Q: How does a binder grip a site where exposed strand backbone and greasy side chains lie beside charged, polar loops? The target is a peptidase S24/S26A/S26B/S26C domain-containing protein from Candidatus Curtissbacteria, and the binder is a nanobody.

Target: MRLLPFSRFIVHEHSMIPAYKPGDHVLTFNWSLPRVGDVVVFMQQGKSFIKRIEKVENGEVFISGDNKKESAKFSPIDQKDIIGKVIFRY

Starting nanobody: EVQLVESGGGLVQAGGSLRLFCAASGFTVSDYSISWLRQAPGKRREWVALITSGGDTYYADSVKDRFTISRDNAKNTVSLQMNSLKPEDTAIYFCARRDPGGDEVGPVDSIYWGQGTQVTVSS

Predicted complex (target, then binder):
Amino acid sequence: MRLLPFSRFIVHEHSMIPAYKPGDHVLTFNWSLPRVGDVVVFMQQGKSFIKRIEKVENGEVFISGDNKKESAKFSPIDQKDIIGKVIFRY
Amino acid sequence: EVQLVESGGGLVQAGGSLRLFCAASGFTVSDYSISWLRQAPGKRREWVALITSGGDTYYADSVKDRFTISRDNAKNTVSLQMNSLKPEDTAIYFCARRDPGGDEVGPVDSIYWGQGTQVTVSS
Repeated sequence: MRLLPFSRFIVHEHSMIPAYKPGDHVLTFNWSLPRVGDVVVFMQQGKSFIKRIEKVENGEVFISGDNKKESAKFSPIDQKDIIGKVIFRY
Repeated sequence: EVQLVESGGGLVQAGGSLRLFCAASGFTVSDYSISWLRQAPGKRREWVALITSGGDTYYADSVKDRFTISRDNAKNTVSLQMNSLKPEDTAIYFCARRDPGGDEVGPVDSIYWGQGTQVTVSS
């Protein structure tokens, strides 16, 4: 469980267009369990990402970007790498 | 030091065109995603367009098919061609780049902003 219950981020990139756009601020709640449909911020290899949860199986979290112009497929992430669930965009 | 300087703003009649420029120093524009955002009086800053390091482009629905973002690597600039301008396009326009690192999100102070250039579209 993360030390702080909330974190703030600004969106840099395009993977979640149209739901989240570059320049959007998001607030995460960091003490939630992942559920299908949640938008999460997670860390891999020292970098932070934002994606939507498509499926959760045995601690593996399957993710996708909302941007329809992208066809990239993503490996599942470990639940432990999730920083938090996006609960507010502002 | 990283700097972004917007230029090319001005007064233009509705239906007209204008081209904005974002001059970058302290970094190479092709290494980052660069966005244009705008802020109208009394409104929140809204995203307009983005060009990725790979050259892919994305647009807000309100400007699709009217605005074109492009990059000139030799001049280290990003530009925004704005056609068919409407009074609702009146705003201060900013270009923005994220902090280093290739992250999709970052701390709230991880975006570099220019000072902005005013665009005013008269009817």

A: It has to cover the greasy patches while satisfying the polar groups it takes away from water. All structures and outcomes here are computed predictions, not measurements. Numbering runs sequentially along each chain, not by an antibody scheme.

Q: The starting nanobody is the current lead. In CDR2, L50 touches target E13, H14 and P22, and Y58 touches target H14, I17, N67 and K69. In CDR3, V108 rests on target R8, F9 and H25. Say what L50F+Y58V+V108I does to the interaction.

A: It is predicted to loosen it greatly, and the mutant has no reliable pose. Losing the broad tyrosine ring may contribute, but the mutations can't be separated.

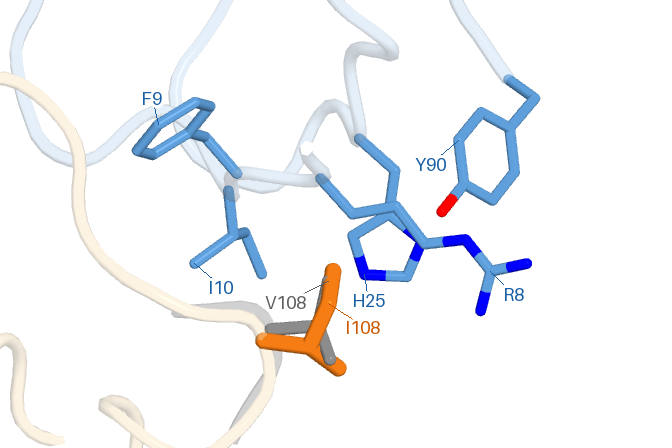
V108I near target R8, F9 and H25, with the old side chain gray, the new one orange and target residues blue. In every panel, a dashed line is a polar contact in that particular model; the description keeps to bonds found in a majority of the models.

Q: In CDR3, V105 sits among target F9, V11, V41, S48 and I50, and G106 pairs backbones with target I10. Does V105Q+G106W+V108M improve binding, or is it a liability?

A: It's a severe predicted liability, with no dependable pose. A polar amide may suit the greasy pocket poorly, and tryptophan may crowd the paired backbones.

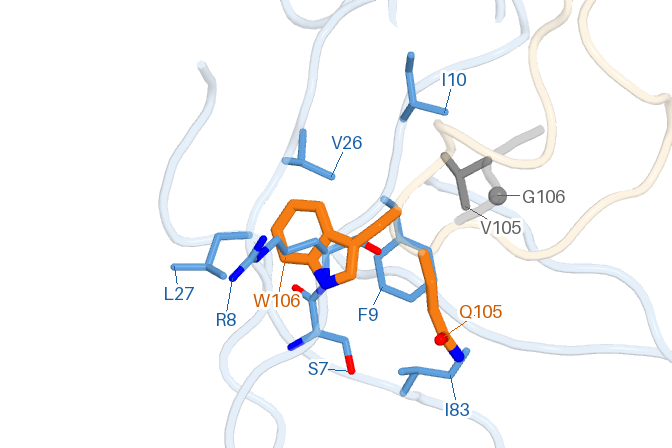
V105Q and G106W near target R8, F9 and I10, with the designs superimposed.

Q: Binder D103 contacts target H12, K47 and S48. Its neighbour E104 pairs backbones with target H12, E13 and S48, hydrogen-bonds to S15 and I50, and forms a salt bridge with K51. How does D103E+E104D+G106I look for binding?

A: Poor; modelled binding deteriorates sharply, and no trustworthy pose emerges. Both acids keep their charge, so I suspect the branched side chain replacing glycine, though nothing isolates it.

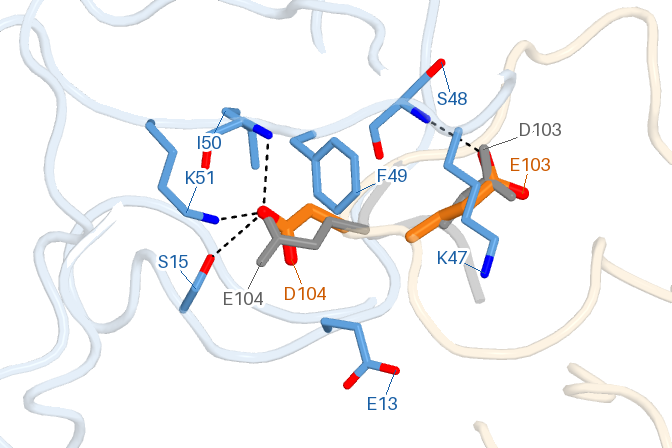
E104D and D103E near target S15, K47, S48 and K51.

Q: I need a binder at least as good as the current lead. S33 in CDR1 hydrogen-bonds to target E13, and G101 in CDR3 grazes target K47. Does S33L+G101L clear that bar?

A: No, it is predicted to fall short, and its placement is uncertain. Leucine cannot replace serine's hydroxyl bond, and losing glycine may restrict the loop; either could matter.

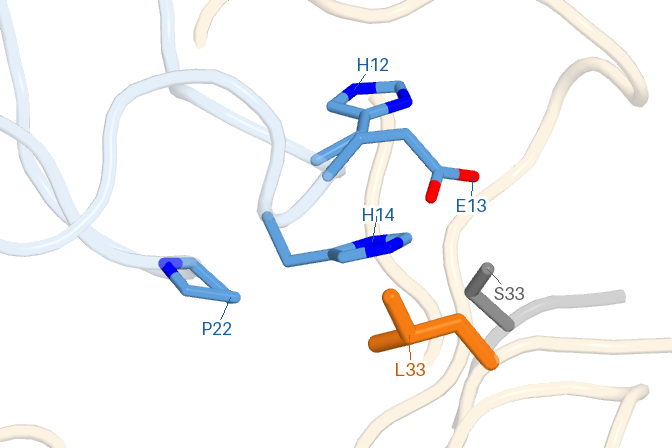
S33L near target H12, E13, H14 and P22.

Q: Say what Y58N+E104A+V105I does to the interaction. It alters the ring against target H14, the acid paired with target K51 and the valine beside target F9.

A: The computed interaction loosens drastically, leaving no credible pose. Alanine cannot form the salt bridge, a plausible cost, although the lost ring or the bulkier isoleucine could also be responsible.

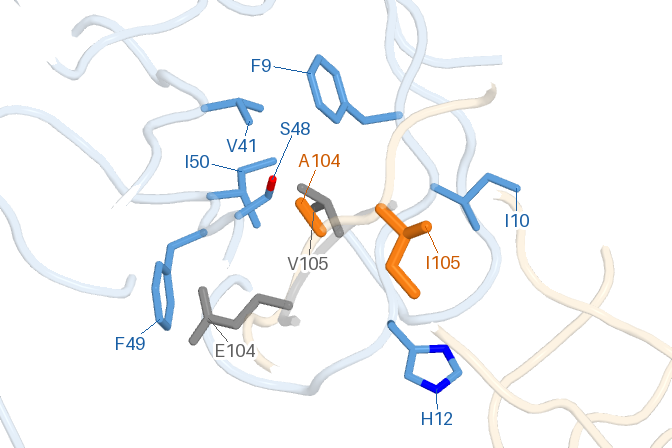
E104A and V105I near target F9, V41, S48 and I50.

Q: In CDR3, D99 brushes target H12, P107 skims target R8 and I10, and V108 still lies against target R8, F9 and H25. Does D99I+P107V+V108F improve binding, or is it a liability?

A: It's a major liability in the prediction, so the starting design remains the current lead. With no settled pose, I can only suggest that proline shapes the loop or that phenylalanine is too large.

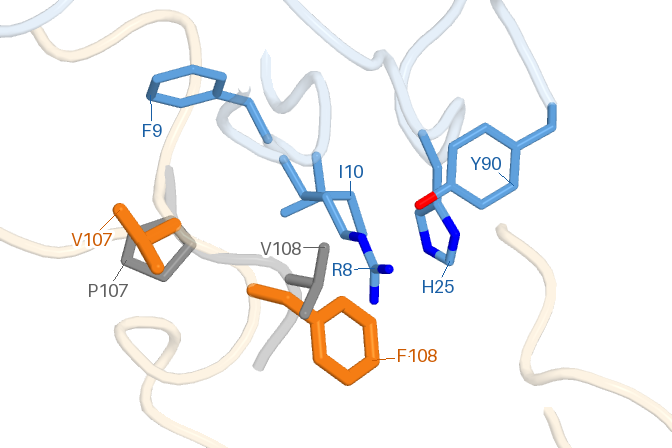
V108F and P107V near target R8, F9, I10 and H25.

Q: Binder D103 leans on target K47 and hydrogen-bonds to target H12 and the S48 backbone. S110, also in CDR3, hydrogen-bonds to target H12. How does D103A+S110Q look for binding?

A: Promising: predicted binding improves, and this becomes the current lead. A103 makes only glancing contact, and Q110 has no steady partner. Binder Y58 gains a hydrogen bond to target N67, while binder R98 and V105 reach target P22 and I10 respectively. However, binder S33 loses target E13, and binder W47 and L50 lose target P22. These exchanges don't clearly explain the gain.

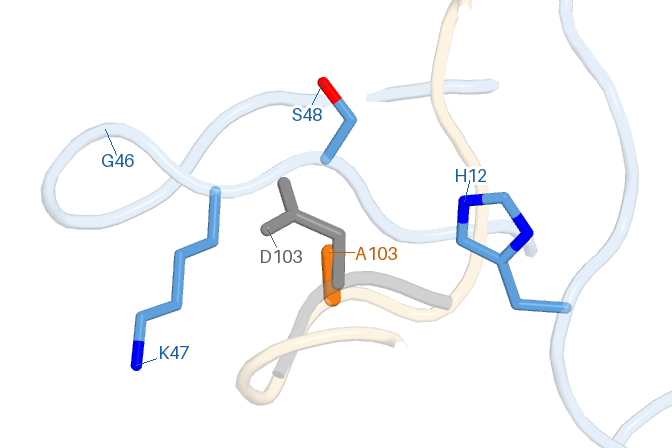
D103A near target H12, K47 and S48.

Q: Binder A103 now grazes target K47, V105 fills its pocket and pairs backbones with target S48, and D109 in CDR3 touches target I10. Is A103V+V105I+D109G at least as good as the current lead?

A: No, its expected binding falls far short, with no reliable pose. The pocket may lack room for isoleucine, or the other mutations may disturb the loop's shape.

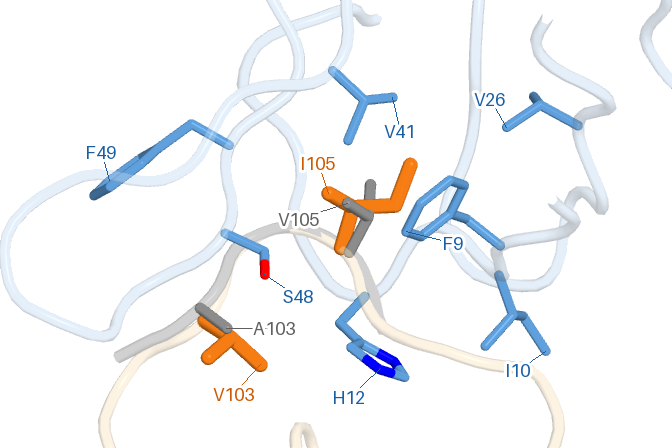
V105I and A103V near target F9, V41, S48 and F49.

Q: The backbone of T57 in CDR2 hydrogen-bonds to target K69, and that of binder G106 to target I10 and H12. Say what T57L+G106L does to the interaction.

A: It loosens the modelled interaction greatly, and the binder can't be placed with confidence. Both positions bond through backbone, so crowding or altered geometry seems likely, particularly where glycine gains a side chain.

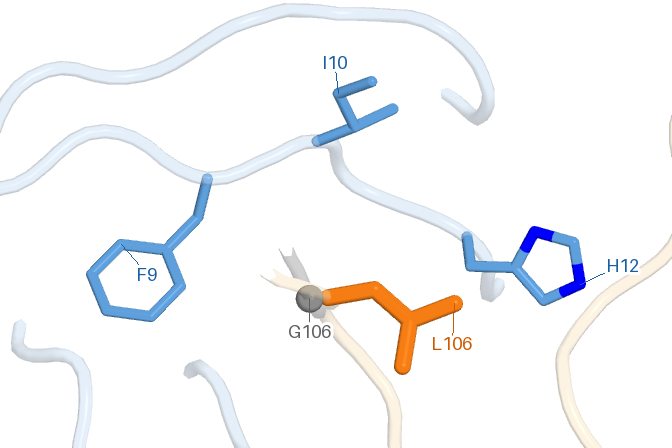
G106L near target F9, I10 and H12.

Q: In CDR3, R98 lies against target H12 and P22, the V108 backbone bonds to target H12, and Q110 has no lasting contact. Does R98Y+V108P+Q110S improve binding, or is it a liability?

A: It improves predicted binding greatly and becomes the current lead. Y98 covers target I10 and H12 and hydrogen-bonds to the target's G23 backbone. P108 meets target R8, and S110 regains target H12. Binder S33 and L50 recover target E13, and framework W47 recovers target P22, while CDR2 gives up some contact with target H14 and N67. Tyrosine may supply better packing and proline may steady the loop, but the credit belongs to the set.

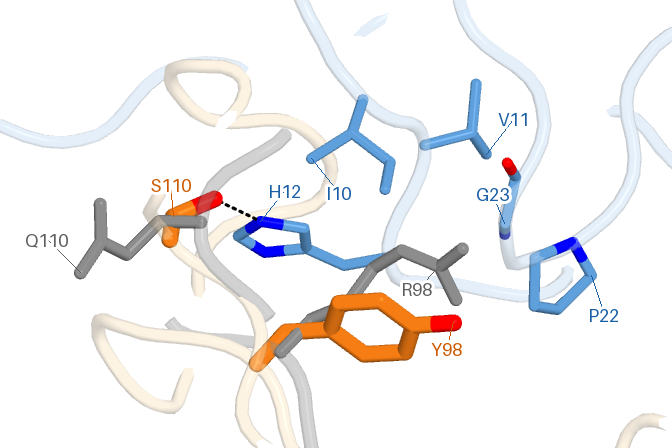
R98Y and Q110S near target I10, H12, P22 and G23, with the designs superimposed.

Q: Binder A103 only skims target H12, E13, K47 and S48, while P108 rests on target R8. How does A103D+P108I look for binding?

A: Poor; computed binding deteriorates badly. D103 contacts target K47 and S48, and I108 spreads over target R8, F9 and H25. Yet binder V105 loses its backbone pairing with target S48, Y98 loses target I10, and L50 loses target E13. The local gains may come at the expense of how the whole loop sits.

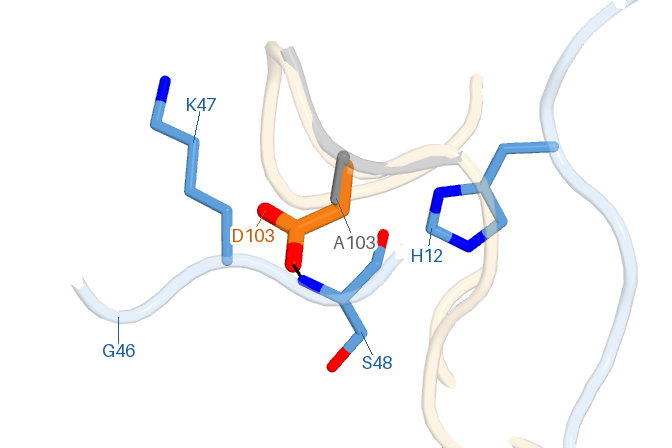
A103D near target H12, K47 and S48.

Q: G54 in CDR2 has no steady contact, binder E104 bridges to target K51, and I111 in CDR3 touches target I10. I need to match the current lead. Does G54D+E104D+I111E clear that bar?

A: Yes, and it is predicted to surpass it, becoming the current lead. D104 keeps the salt bridge and hydrogen bonds and adds packing against target I50. E111 still touches target I10, and D54 has no steady partner. The shorter acid may fit more snugly, or the added negative charge may suit a site bearing several lysines.

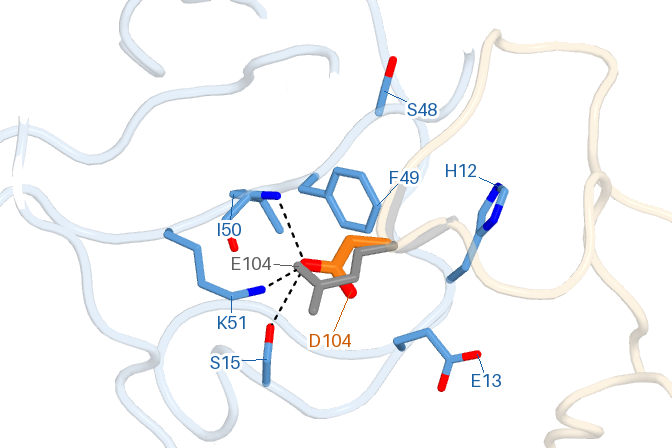
E104D near target S15, F49, I50 and K51.

Q: Binder L50 sits against target E13 and P22, and binder E111 against target I10. Say what L50N+E111M does to the interaction.

A: The predicted interaction becomes much looser. M111 keeps the contact with target I10, but N50 only brushes target H14 and P22. Lost leucine packing is the likelier cause, though removing the charge at 111 could contribute.

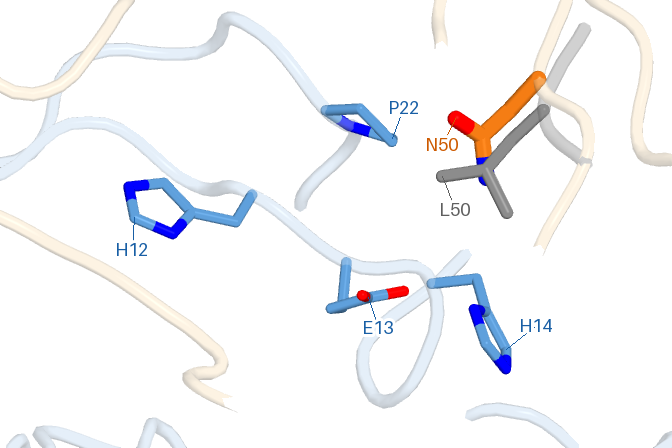
L50N near target E13, H14 and P22.

Q: In CDR3, G102 grazes target K47 and F49, G106 bonds to target I10 and H12, and S110 bonds to target H12. Does G102D+G106R+S110Y improve binding, or is it a liability?

A: It's a heavy liability for modelled binding, with no dependable pose. Large side chains beside target I10 and H12 could keep the backbones apart.

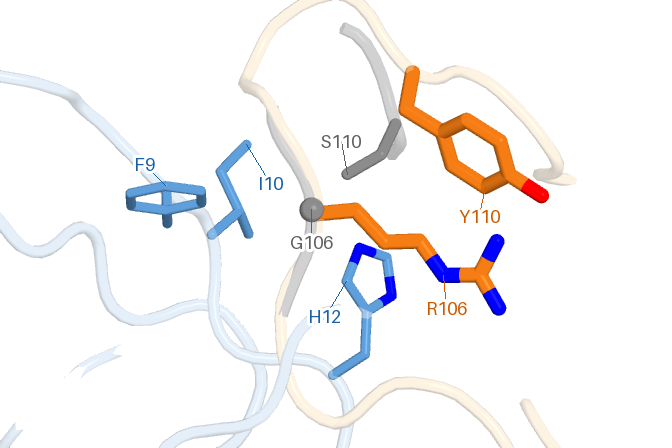
G106R and S110Y near target F9, I10 and H12.

Q: Binder Y58 touches target H14 and K69, A103 now rests on target K47, and P107 skims target R8 and I10. How does Y58H+A103S+P107H look for binding?

A: Poor; expected binding drops steeply. H58 keeps target H14 but loses K69, S103 bonds to the target's S48 backbone, and H107 finds no steady partner. Binder S110 loses its bond to target H12, despite some new packing elsewhere. The smaller ring or a reshaped CDR3 might be responsible.

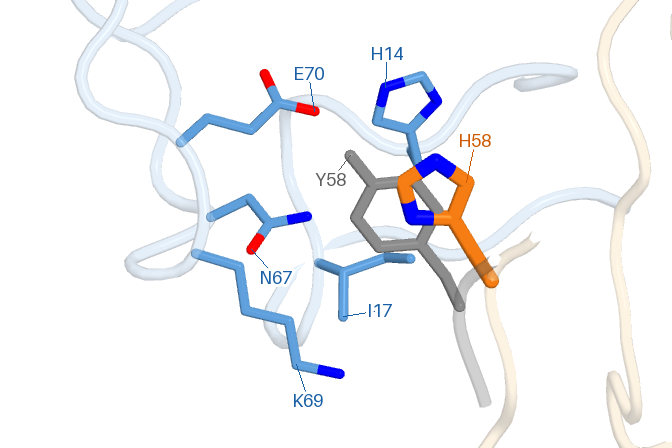
Y58H near target H14, I17, N67 and K69.

Q: S35 in CDR1 just reaches target P22, and binder G106 holds target I10 and H12 through its backbone. Does S35V+G106T at least equal the current lead?

A: No, it is predicted to fall far short, without a convincing pose. Even threonine may be too much at 106, although the mutation at 35 can't be excluded.

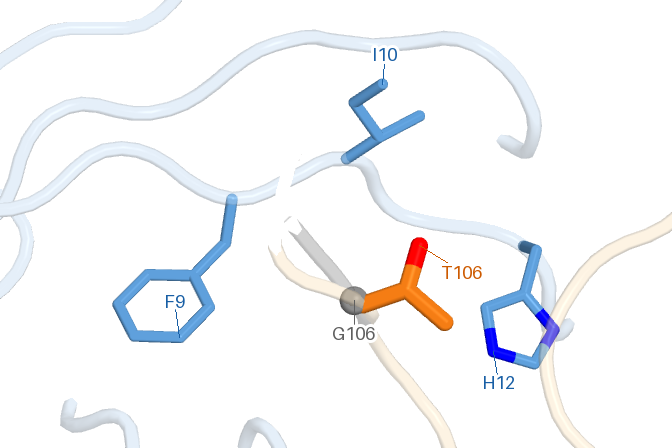
G106T near target F9, I10 and H12.

Q: Which design is best overall?

A: The one carrying G54D+R98Y+D103A+E104D+V108P+I111E. Its predicted binding is far better than the starting design's, and its interface is modelled with confidence.

Its sequence: EVQLVESGGGLVQAGGSLRLFCAASGFTVSDYSISWLRQAPGKRREWVALITSDGDTYYADSVKDRFTISRDNAKNTVSLQMNSLKPEDTAIYFCARYDPGGADVGPPDSEYWGQGTQVTVSS

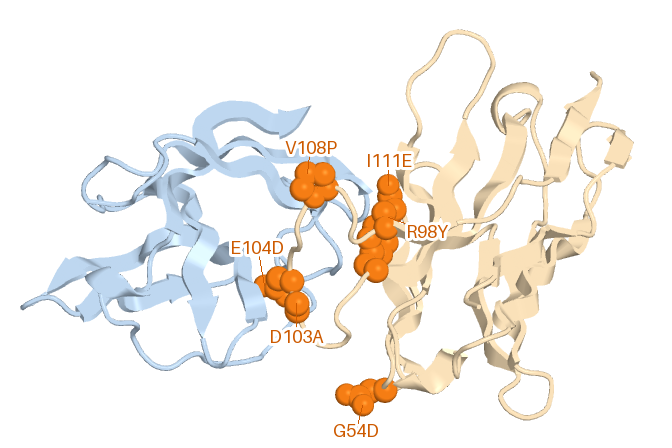
The whole final complex, with the target pale blue, the binder pale orange and side chains that differ from the start as orange spheres.

Q: What does this target want from a binder?

A: The predictions favor a CDR3 whose residues 104 to 106 pair backbones with target I10, H12, E13 and S48. They favor an acid at 104 for target K51, valine at 105 for the pocket around target F9, V41 and I50, and glycine at 106. Around that core, the best design puts a tyrosine at 98 against target I10 and H12, a small alanine at 103, a proline at 108, and a serine at 110 that bonds to target H12. Binder W47, L50 and Y58 cover the target's loops with large hydrophobic or aromatic side chains, while binder S33 offers target E13 a hydroxyl.

The predictions disfavor any side chain tried at binder position 106, larger residues at 105, removing the acid at 104, a polar residue at 50 and smaller residues at 58. Each of those mutations comes with others, so these preferences are inferences. The pattern favors preserving the backbone pairing over adding side-chain contacts that may disturb it.